Designing an antibody against a barstar-domain protein

The target is a barstar (barnase inhibitor) domain-containing protein from Planctomycetia, and the binder is an antibody Fv with a heavy and a light chain.

Target: MGVAVFIVAEPSDRHFDLDVSGKALARSRLDSRKPGNGLRALDEFFSTSPDEAAAAYSDFLDEAPPPEGGFPPERWFAAADGLATVRALLAYLAANPTDTRNTQAVLDDLHDFERILTALDAAGVRWHLDIDY

Starting design: VH: EVQLLESGGDLIQPGGSLRLSCAASGVTISNYYMSWVRQAPGKGLEWVSIIYPDGDTDYADSVKGRFTISRDNSKNTLYLQMHSLRAEDTAVYYCARDPSKGGMDVWGKGTTVTVSS VL: DIVMTQSPSFLSASVGDRVTITCRASQGLDFDRAWYQQKPGKAPKLLIQAFGLLASGVPSRFSGSGSGTEFTLTISSLQPEDFATYYCQQRSLIVITFGQGTKVEIK

Modelled complex:
């Protein structure tokens, strides 16, 4: 089981095709790259869902107390902010195609994310990144 | 009891090669992220390399192209093949189990690599 | 890449003192942080794992906290066996970075 990243959309009555797994992107090391001009890095869009936090806690229930104050709330971001970062990373790779391993697969993942975030932005739906381990 | 035991550390000249082994017992290492971490004398910890359950690998920039992490699942053993060794590679090398969304919860005792002319 | 700053580098304290060690990480997954204890000649020992949870067998006087760019290890009442070097760890998706360490010495 390898590391992958995927988009989580804020619940709504709209349906979106979110079935994209960013495995090449996760392994590219672009997650911590600040794109410049005040834009967030991709890793600033992560949130842990309450179910994931509860699952991590249940693995240690017999050995550790729960965190004081409970687990942090899920964070939601504007899709437009994610789009700005994704587009900046696409431009970066166009100028620096040897800076990532498997660059074409990374570009494919970023284009998939751009497509999804464009749809979310048009619908006014917020998002965050998540990790599949 | 989960145990990790490193071996293969030696004194070697710059430009030389070494292969480190990490024998595991009480755990199936192919189910976990497994890492090599090193510590130069009197210095802090430095992550070196990781192998994922699916067999993919990643490396710190300082060793990329010179070191190769691998495992033999039938022997439950992790390896670090080191080439083009430099003085700055001198360290105690640890293997560690790295559960997802956690810390490195099991460490070996370490094996010492000294790169000196 | 993750820039890590661990402070202080040295800490002189007495048994019973409350001790706080701080790390700042420029980037990385703020829920995926760890703290390790290391005594001379020994491998590091995990103290605090993801979500600030204690590792197995670690006394409750140890606690981890923090969010965003800053996170801390606290020892509520320092014991003789706690004199050691402590390392923080920050993780991105791939890269693992350790702090430079804090040596806790007897006063």
């Amino acid at each position: 089981m390898g590391v992958a990243v995927f988009i989580v959309a804020e619940p709504s009555d709209r349906h979106f095709d979110l079935d994209v797994s960013g495995k090449a992107l996760a392994r590219s090391r672009l997650d911590s790259r600040k794109p410049g001009n005040g834009l967030r890095a991709l890793d600033e869009f992560f949130s842990t869902s309450p179910d994931e936090a509860a699952a991590a806690y249940s693995d240690f229930l017999d050995e550790a107390p729960p965190p004081e104050g409970g687990f942090p709330p899920e964070r939601w971001f504007a899709a437009a902010d994610g789009l700005a970062t994704v587009r900046a990373l696409l431009a970066y790779l166009a100028a620096n195609p040897t800076d990532t391993r498997n660059t074409q697969a990374v570009l494919d993942d970023l284009h998939d994310f751009e497509r999804i975030l464009t749809a979310l932005d048009a619908a006014g739906v917020r998002w965050h990144l998540d990790i599949d381990y | 009891e989960v145990q990790l035991l490193e071996s293969g550390g030696d004194l070697i000249q710059p430009g030389g090669s070494l292969r480190l082994s990490c024998a595991a017992s009480g755990v199936t290492i192919s189910n976990y992220y497994m890492s090599w971490v090193r510590q130069a004398p009197g210095k802090g910890l430095e992550w070196v390399s990781i192998i994922y359950p699916d067999g993919d690998t990643d490396y710190a920039d300082s060793v990329k192209g010179r070191f190769t992490i691998s495992r033999d699942n039938s022997k439950n053993t992790l390896y670090l093949q080191m080439h083009s060794l430099r003085a700055e590679d001198t360290a105690v090398y640890y293997c560690a189990r790295d559960p997802s969304k956690g810390g490195m919860d099991v460490w070996g005792k370490g094996t010492t690599v000294t790169v000196s002319s | 890449d993750i820039v890590m700053t661990q402070s202080p580098s040295f800490l002189s304290a007495s048994v019973g003192d409350r001790v706080t060690i701080t790390c700042r990480a420029s980037q990385g997954l703020d829920f995926d942080r760890a703290w390790y204890q290391q005594k001379p000649g020994k491998a590091p020992k995990l103290l605090i794992q993801a979500f600030g949870l204690l590792a197995s067998g670690v006394p409750s006087r140890f606690s981890g906290s923090g969010s965003g760019t800053e996170f801390t290890l606290t020892i509520s009442s320092l014991q003789p066996e706690d004199f050691a070097t402590y390392y923080c760890q920050q993780r991105s998706l791939i890269v693992i970075t350790f702090g430079q360490g804090t040596k806790v010495e007897i006063k």

The target site includes the N-terminus, a basic stretch with Lys23, Arg27 and Arg29, an aromatic helix bearing Tyr57 and Phe60, and the C-terminal Ile131 and Tyr133. Numbering is sequential along each chain, not an antibody scheme. Every structure and binding effect here is predicted by computation, not measured. Each round is compared with the reference, the best design so far.

Round 1. Suppose light S92K and L93Y are introduced. What happens to predicted binding?

Result: It probably weakens greatly, and the reference stays. In CDR-L3, light Ser92 only grazes target Asp31, while light Leu93 nestles among target Val5, Ala26, Asp31, Phe46 and Ile131, its backbone hydrogen-bonding to Asp31. The variant has no reliable pose. Tyrosine may be too bulky for this largely hydrophobic pocket, though the lysine could also contribute.

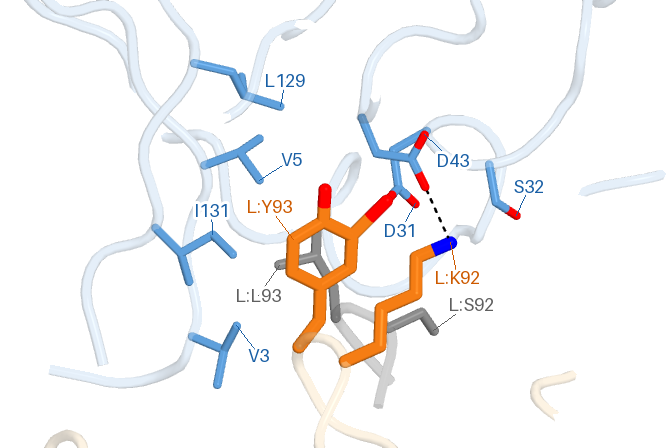
Light L93Y and S92K near target Val5, Asp31 and Ile131, with old side chains gray, new ones orange and target residues blue. These views use one predicted model apiece and draw its polar contacts as dashes; some don't hold up in repeat predictions, and the text doesn't count them.

Round 2. Does heavy P53V improve predicted binding?

Result: No, it is neither better nor worse, and the change is dropped. Proline and valine at this CDR-H2 position both just brush target Met1, so little seems to be at stake.

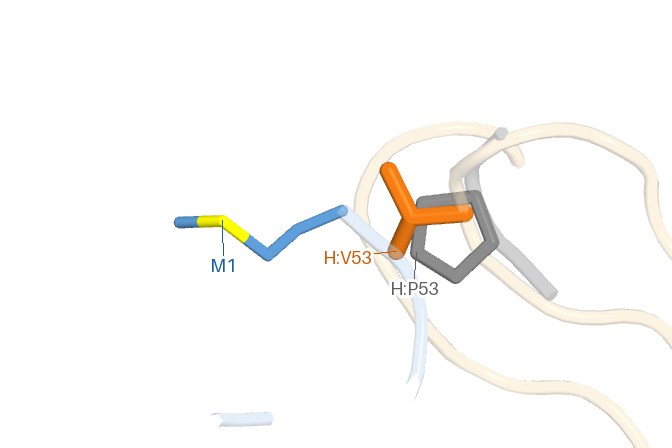
Heavy P53V beside target Met1.

Round 3. True or false: heavy K101G with light L29I favors binding in the model.

Result: False; predicted binding is about the same, and neither is kept. In CDR-H3, heavy Lys101 rests against target Tyr133. Glycine loses that contact, as does neighboring heavy Ser100. In CDR-L1, isoleucine meets target Phe46 and Ile131 just as leucine does, and light Phe31 picks up target Ser47. The lost packing may be dispensable or offset.

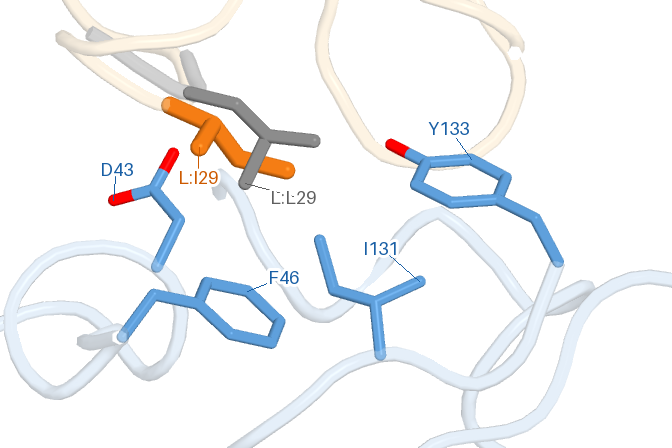
Light L29I with target Asp43, Phe46, Ile131 and Tyr133.

Round 4. What do light L53F and S92H do to predicted binding?

Result: Nothing notable, so the reference stands. In CDR-L2, light Leu53 touches target Tyr57 and Pro67, and phenylalanine extends this to Phe60, Leu61, Pro65, Pro66 and Phe71. Light His92 hydrogen-bonds to target Asp31 and contacts Asp43. However, light Asp30 loses its salt bridge to target Arg75, and backbone hydrogen bonds to target Arg29 and Asp43 disappear. Gains and losses may cancel.

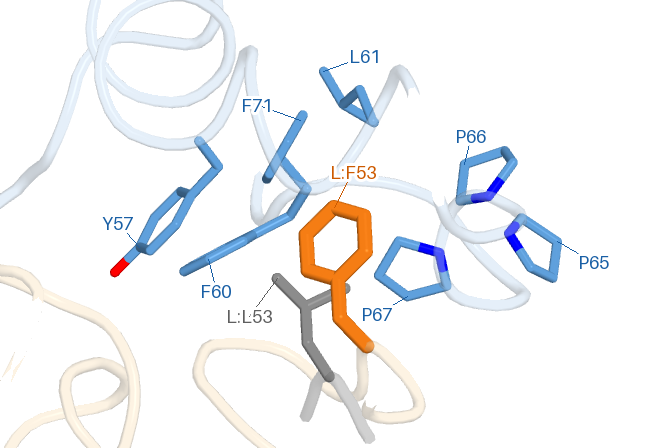
Light L53F among target Tyr57, Phe60, Pro67 and Phe71.

Round 5. Do light L53Q and L93K weaken the predicted interaction?

Result: Yes, severely, and both are discarded. Each replaces a leucine on a nonpolar surface, and no trustworthy pose emerges. Burying lysine near target Val5, Phe46 and Ile131 would be costly, but the glutamine's share cannot be separated.

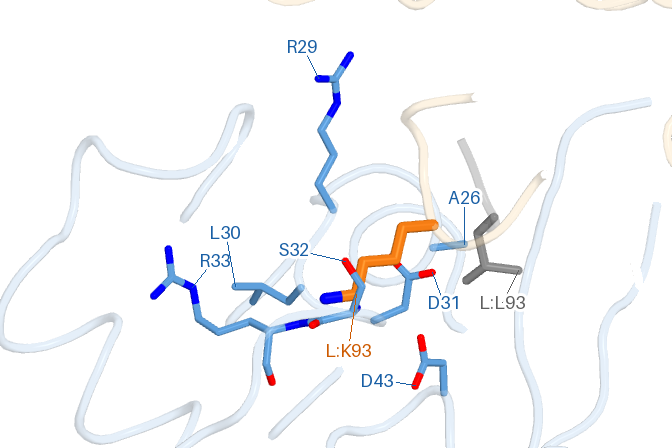
Light L93K, overlaid on the reference pose, near target Ala26, Asp31 and Asp43.

Round 6. Sort light F31R with S56Y into one bin: predicted stronger, weaker or unchanged.

Result: Predicted weaker, so neither is kept. Light Arg31 retains phenylalanine's contact with target Ile131 and adds salt bridges to Glu52 and Asp130. Light Tyr56 forfeits serine's hydrogen bond to target Glu63. Light Leu29 also shifts from target Phe46 to Asp43, whose bond to the light Gly28 backbone is lost. The new charge pairs apparently fail to repay these losses.

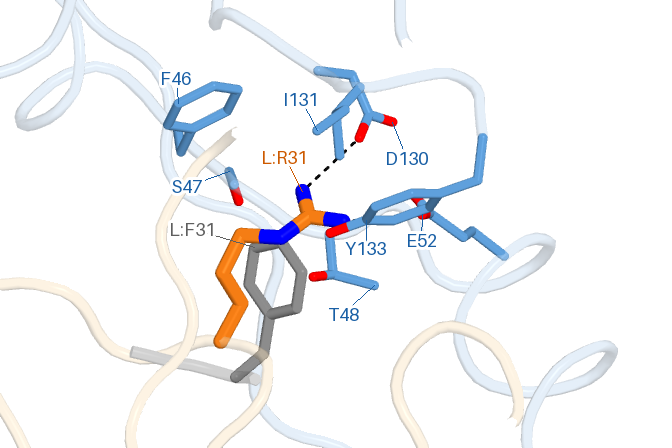
Light F31R with target Glu52, Asp130 and Ile131.

Round 7. Suppose heavy P53G and D54T are introduced. What happens to predicted binding?

Result: It likely falls sharply, and the reference stays. Heavy Asp54 lies against target Met1, hydrogen-bonds to the Gly2 backbone and forms salt bridges with Lys23 and Arg27. Threonine lacks the charge for these bridges, and glycine may loosen the loop. The model cannot place this variant with confidence.

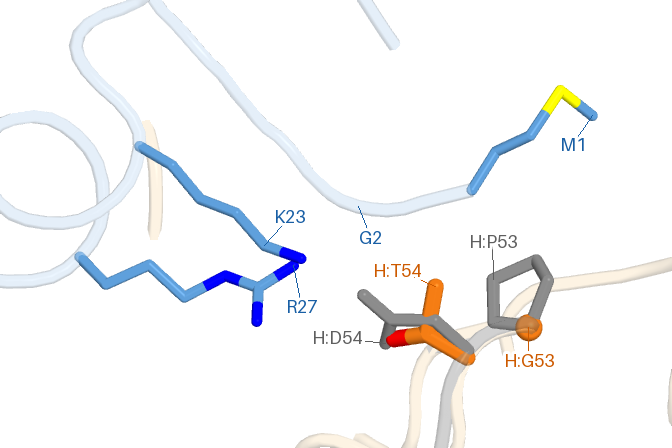
Heavy D54T and P53G, overlaid on the reference pose, near target Met1, Gly2, Lys23 and Arg27.

Round 8. Does heavy Y33Q with light D32E improve predicted binding?

Result: No, it stays about level, and both are dropped. In CDR-H1, heavy Tyr33 packs against target Val3 and Tyr133, whereas glutamine only skims Tyr133. Light Asp32 hardly reaches that tyrosine, but the longer glutamate hydrogen-bonds to it, perhaps compensating.

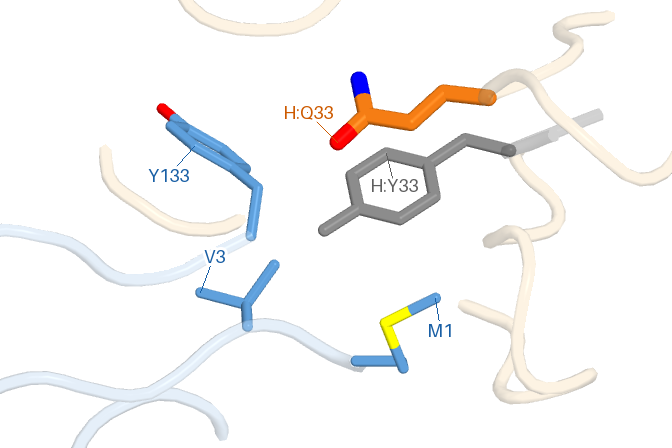
Heavy Y33Q with target Met1, Val3 and Tyr133.

Round 9. True or false: heavy D58Q with light Q49Y favors binding in the model.

Result: False; binding is predicted to weaken, and the reference holds. Heavy Asp58 forms a salt bridge with target Arg101, while neutral glutamine merely grazes Arg27, Arg29 and Arg101. At light framework position 49, both glutamine and tyrosine contact target Phe60. The missing charge is a plausible cause, though it is not tested alone.

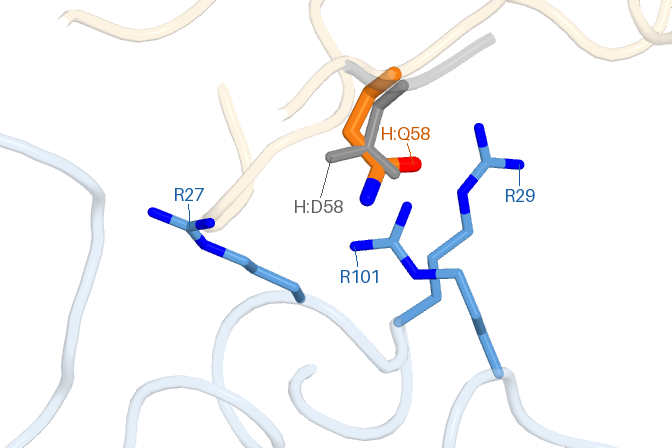
Heavy D58Q near target Arg27, Arg29 and Arg101.

Round 10. What does light L93S do to predicted binding?

Result: It weakens it greatly and is discarded. No dependable pose remains, and this time a single change is responsible. Small, polar serine presumably leaves the pocket by target Val5, Phe46 and Ile131 unfilled. Together with the tyrosine and lysine variants, this suggests that both size and hydrophobicity matter here.

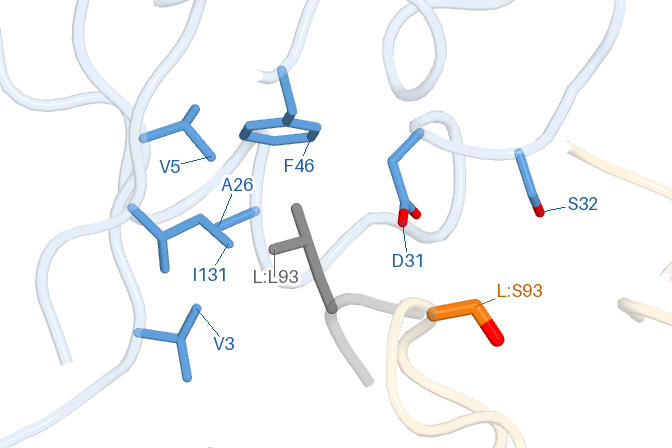
Light L93S, overlaid on the reference pose, among target Val5, Ala26, Phe46 and Ile131.

Round 11. Do heavy D54S and P99A weaken the predicted interaction?

Result: Yes, drastically, and neither is kept. The pose is again uncertain. Heavy Pro99 has no consistent target contact, though it may shape CDR-H3. As in round 7, the carboxylate facing target Lys23 and Arg27 is gone, making it the likelier cause, but both rounds also remove a proline.

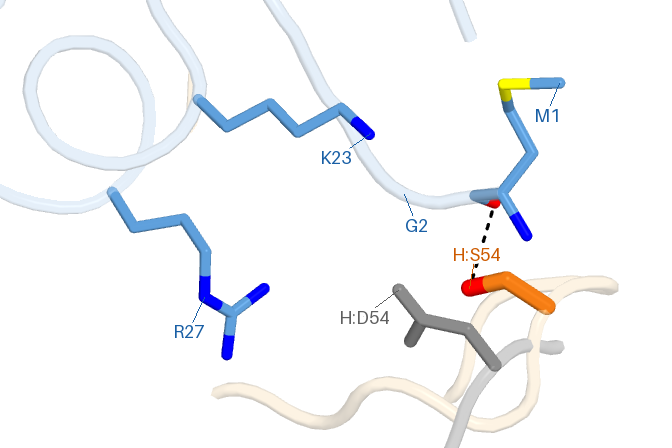
Heavy D54S near target Met1, Gly2, Lys23 and Arg27.

Round 12. Sort heavy S100G with light Q27L into one bin: predicted stronger, weaker or unchanged.

Result: Predicted stronger, and both enter the reference. In CDR-L1, light Gln27 hydrogen-bonds to target Lys34 and Asp43, while leucine instead packs against Ser32, Ala41, Asp43 and Glu44. Heavy Gly100 largely gives up serine's contact with target Tyr133, and heavy Lys101 reaches target Ala56. The Arg75 salt bridge and backbone bonds to target Asp31 and Asp43 are lost. Better packing or a freer CDR-H3 may outweigh this, but neither change can be credited alone.

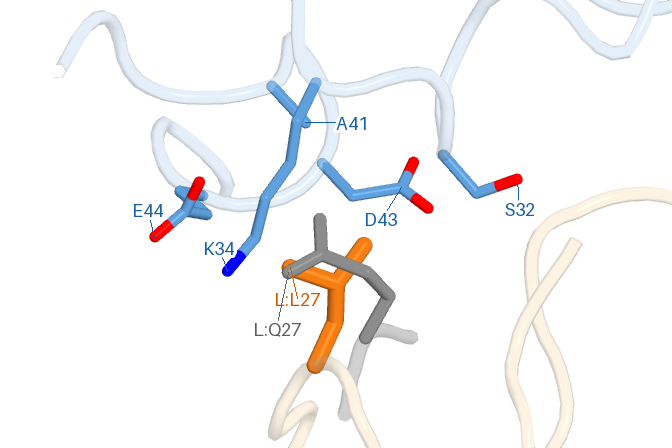
Light Q27L with target Ser32, Lys34, Ala41, Asp43 and Glu44.

Round 13. Suppose heavy G102M is introduced. What happens to predicted binding?

Result: It probably weakens, so glycine stays. Heavy Gly102 lightly touches target Tyr57. Methionine reaches target Phe60, but light Gln49 loses Phe60, light Ala50 loses Tyr57 and heavy Lys101 loses Ala56. The added bulk seems to crowd its neighbors off the helix.

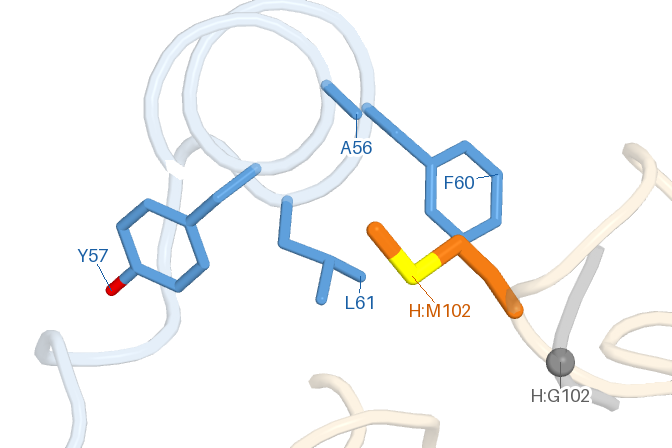
Heavy G102M beside target Ala56, Tyr57, Phe60 and Leu61.

Round 14. Does light D32L improve predicted binding?

Result: Yes, and it joins the reference. Aspartate only brushes target Ile131 and Tyr133, whereas leucine packs against Tyr133. A nonpolar side chain probably suits this patch better than a carboxylate. The Arg75 salt bridge and light Leu93's backbone bond to target Asp31 return. Heavy Asp58 switches from target Arg101 to Arg29, while light Asp1 loses target Arg29 and Ser32.

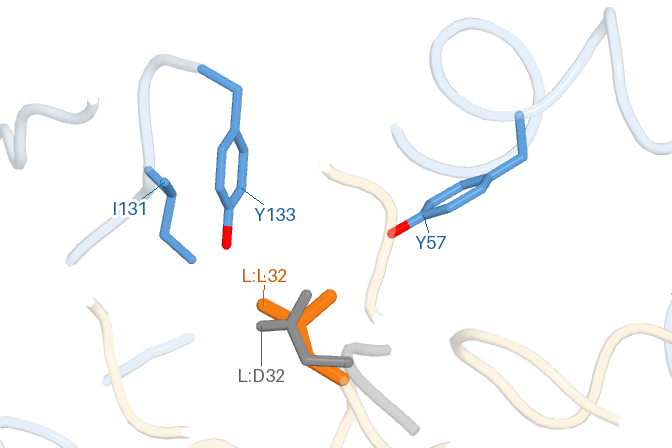
Light D32L with target Tyr57, Ile131 and Tyr133.

Round 15. True or false: heavy P53T with light L29I favors binding in the model.

Result: True, and both are carried forward. Heavy Pro53 by now packs against target Met1, and threonine hydrogen-bonds to that residue's backbone. Light Ile29 keeps leucine's contacts with target Asp43 and Phe46. The backbones of heavy Gly100 and Lys101 gain bonds to target Tyr133 and Tyr57, respectively, while light Phe31 leaves Ile131. Since heavy P53V is neutral, as is the earlier pair containing light L29I, threonine's hydroxyl is an attractive but unproven explanation.

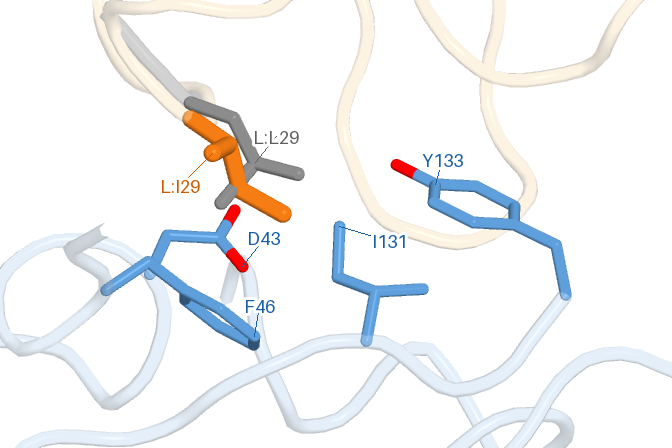
Light L29I beside target Asp43, Phe46, Ile131 and Tyr133.

The best design carries heavy P53T and S100G with light Q27L, L29I and D32L. Its modelled interface is confident, and its predicted binding is far better than the start's.

Final design: VH: EVQLLESGGDLIQPGGSLRLSCAASGVTISNYYMSWVRQAPGKGLEWVSIIYTDGDTDYADSVKGRFTISRDNSKNTLYLQMHSLRAEDTAVYYCARDPGKGGMDVWGKGTTVTVSS VL: DIVMTQSPSFLSASVGDRVTITCRASLGIDFLRAWYQQKPGKAPKLLIQAFGLLASGVPSRFSGSGSGTEFTLTISSLQPEDFATYYCQQRSLIVITFGQGTKVEIK

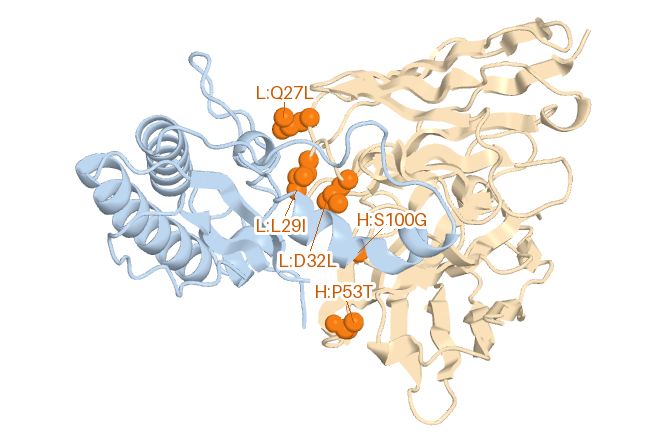
The whole final complex, with the target pale blue, the binder pale orange and changed side chains as orange spheres.

The predictions favor keeping leucine at light 93, in the pocket around target Val5, Phe46 and Ile131, and an acidic CDR-H2, with heavy Asp54, Asp56 and Asp58 facing target Lys23, Arg27 and Arg29. They favor leucine at light 32 beside target Ile131 and Tyr133, and glycine at heavy 102, leaving room for the light chain, including Phe51 and Leu53, to cover the target's aromatic helix. Light Leu27 with heavy Gly100, and heavy Thr53 with light Ile29, are supported only as pairs.

They disfavor polar, charged or oversized residues at light 93, bulk at heavy 102 and, less certainly, neutralizing heavy 54 or 58. Extra contacts or salt bridges bring no predicted gain in the rounds where they come at the expense of neighboring interactions.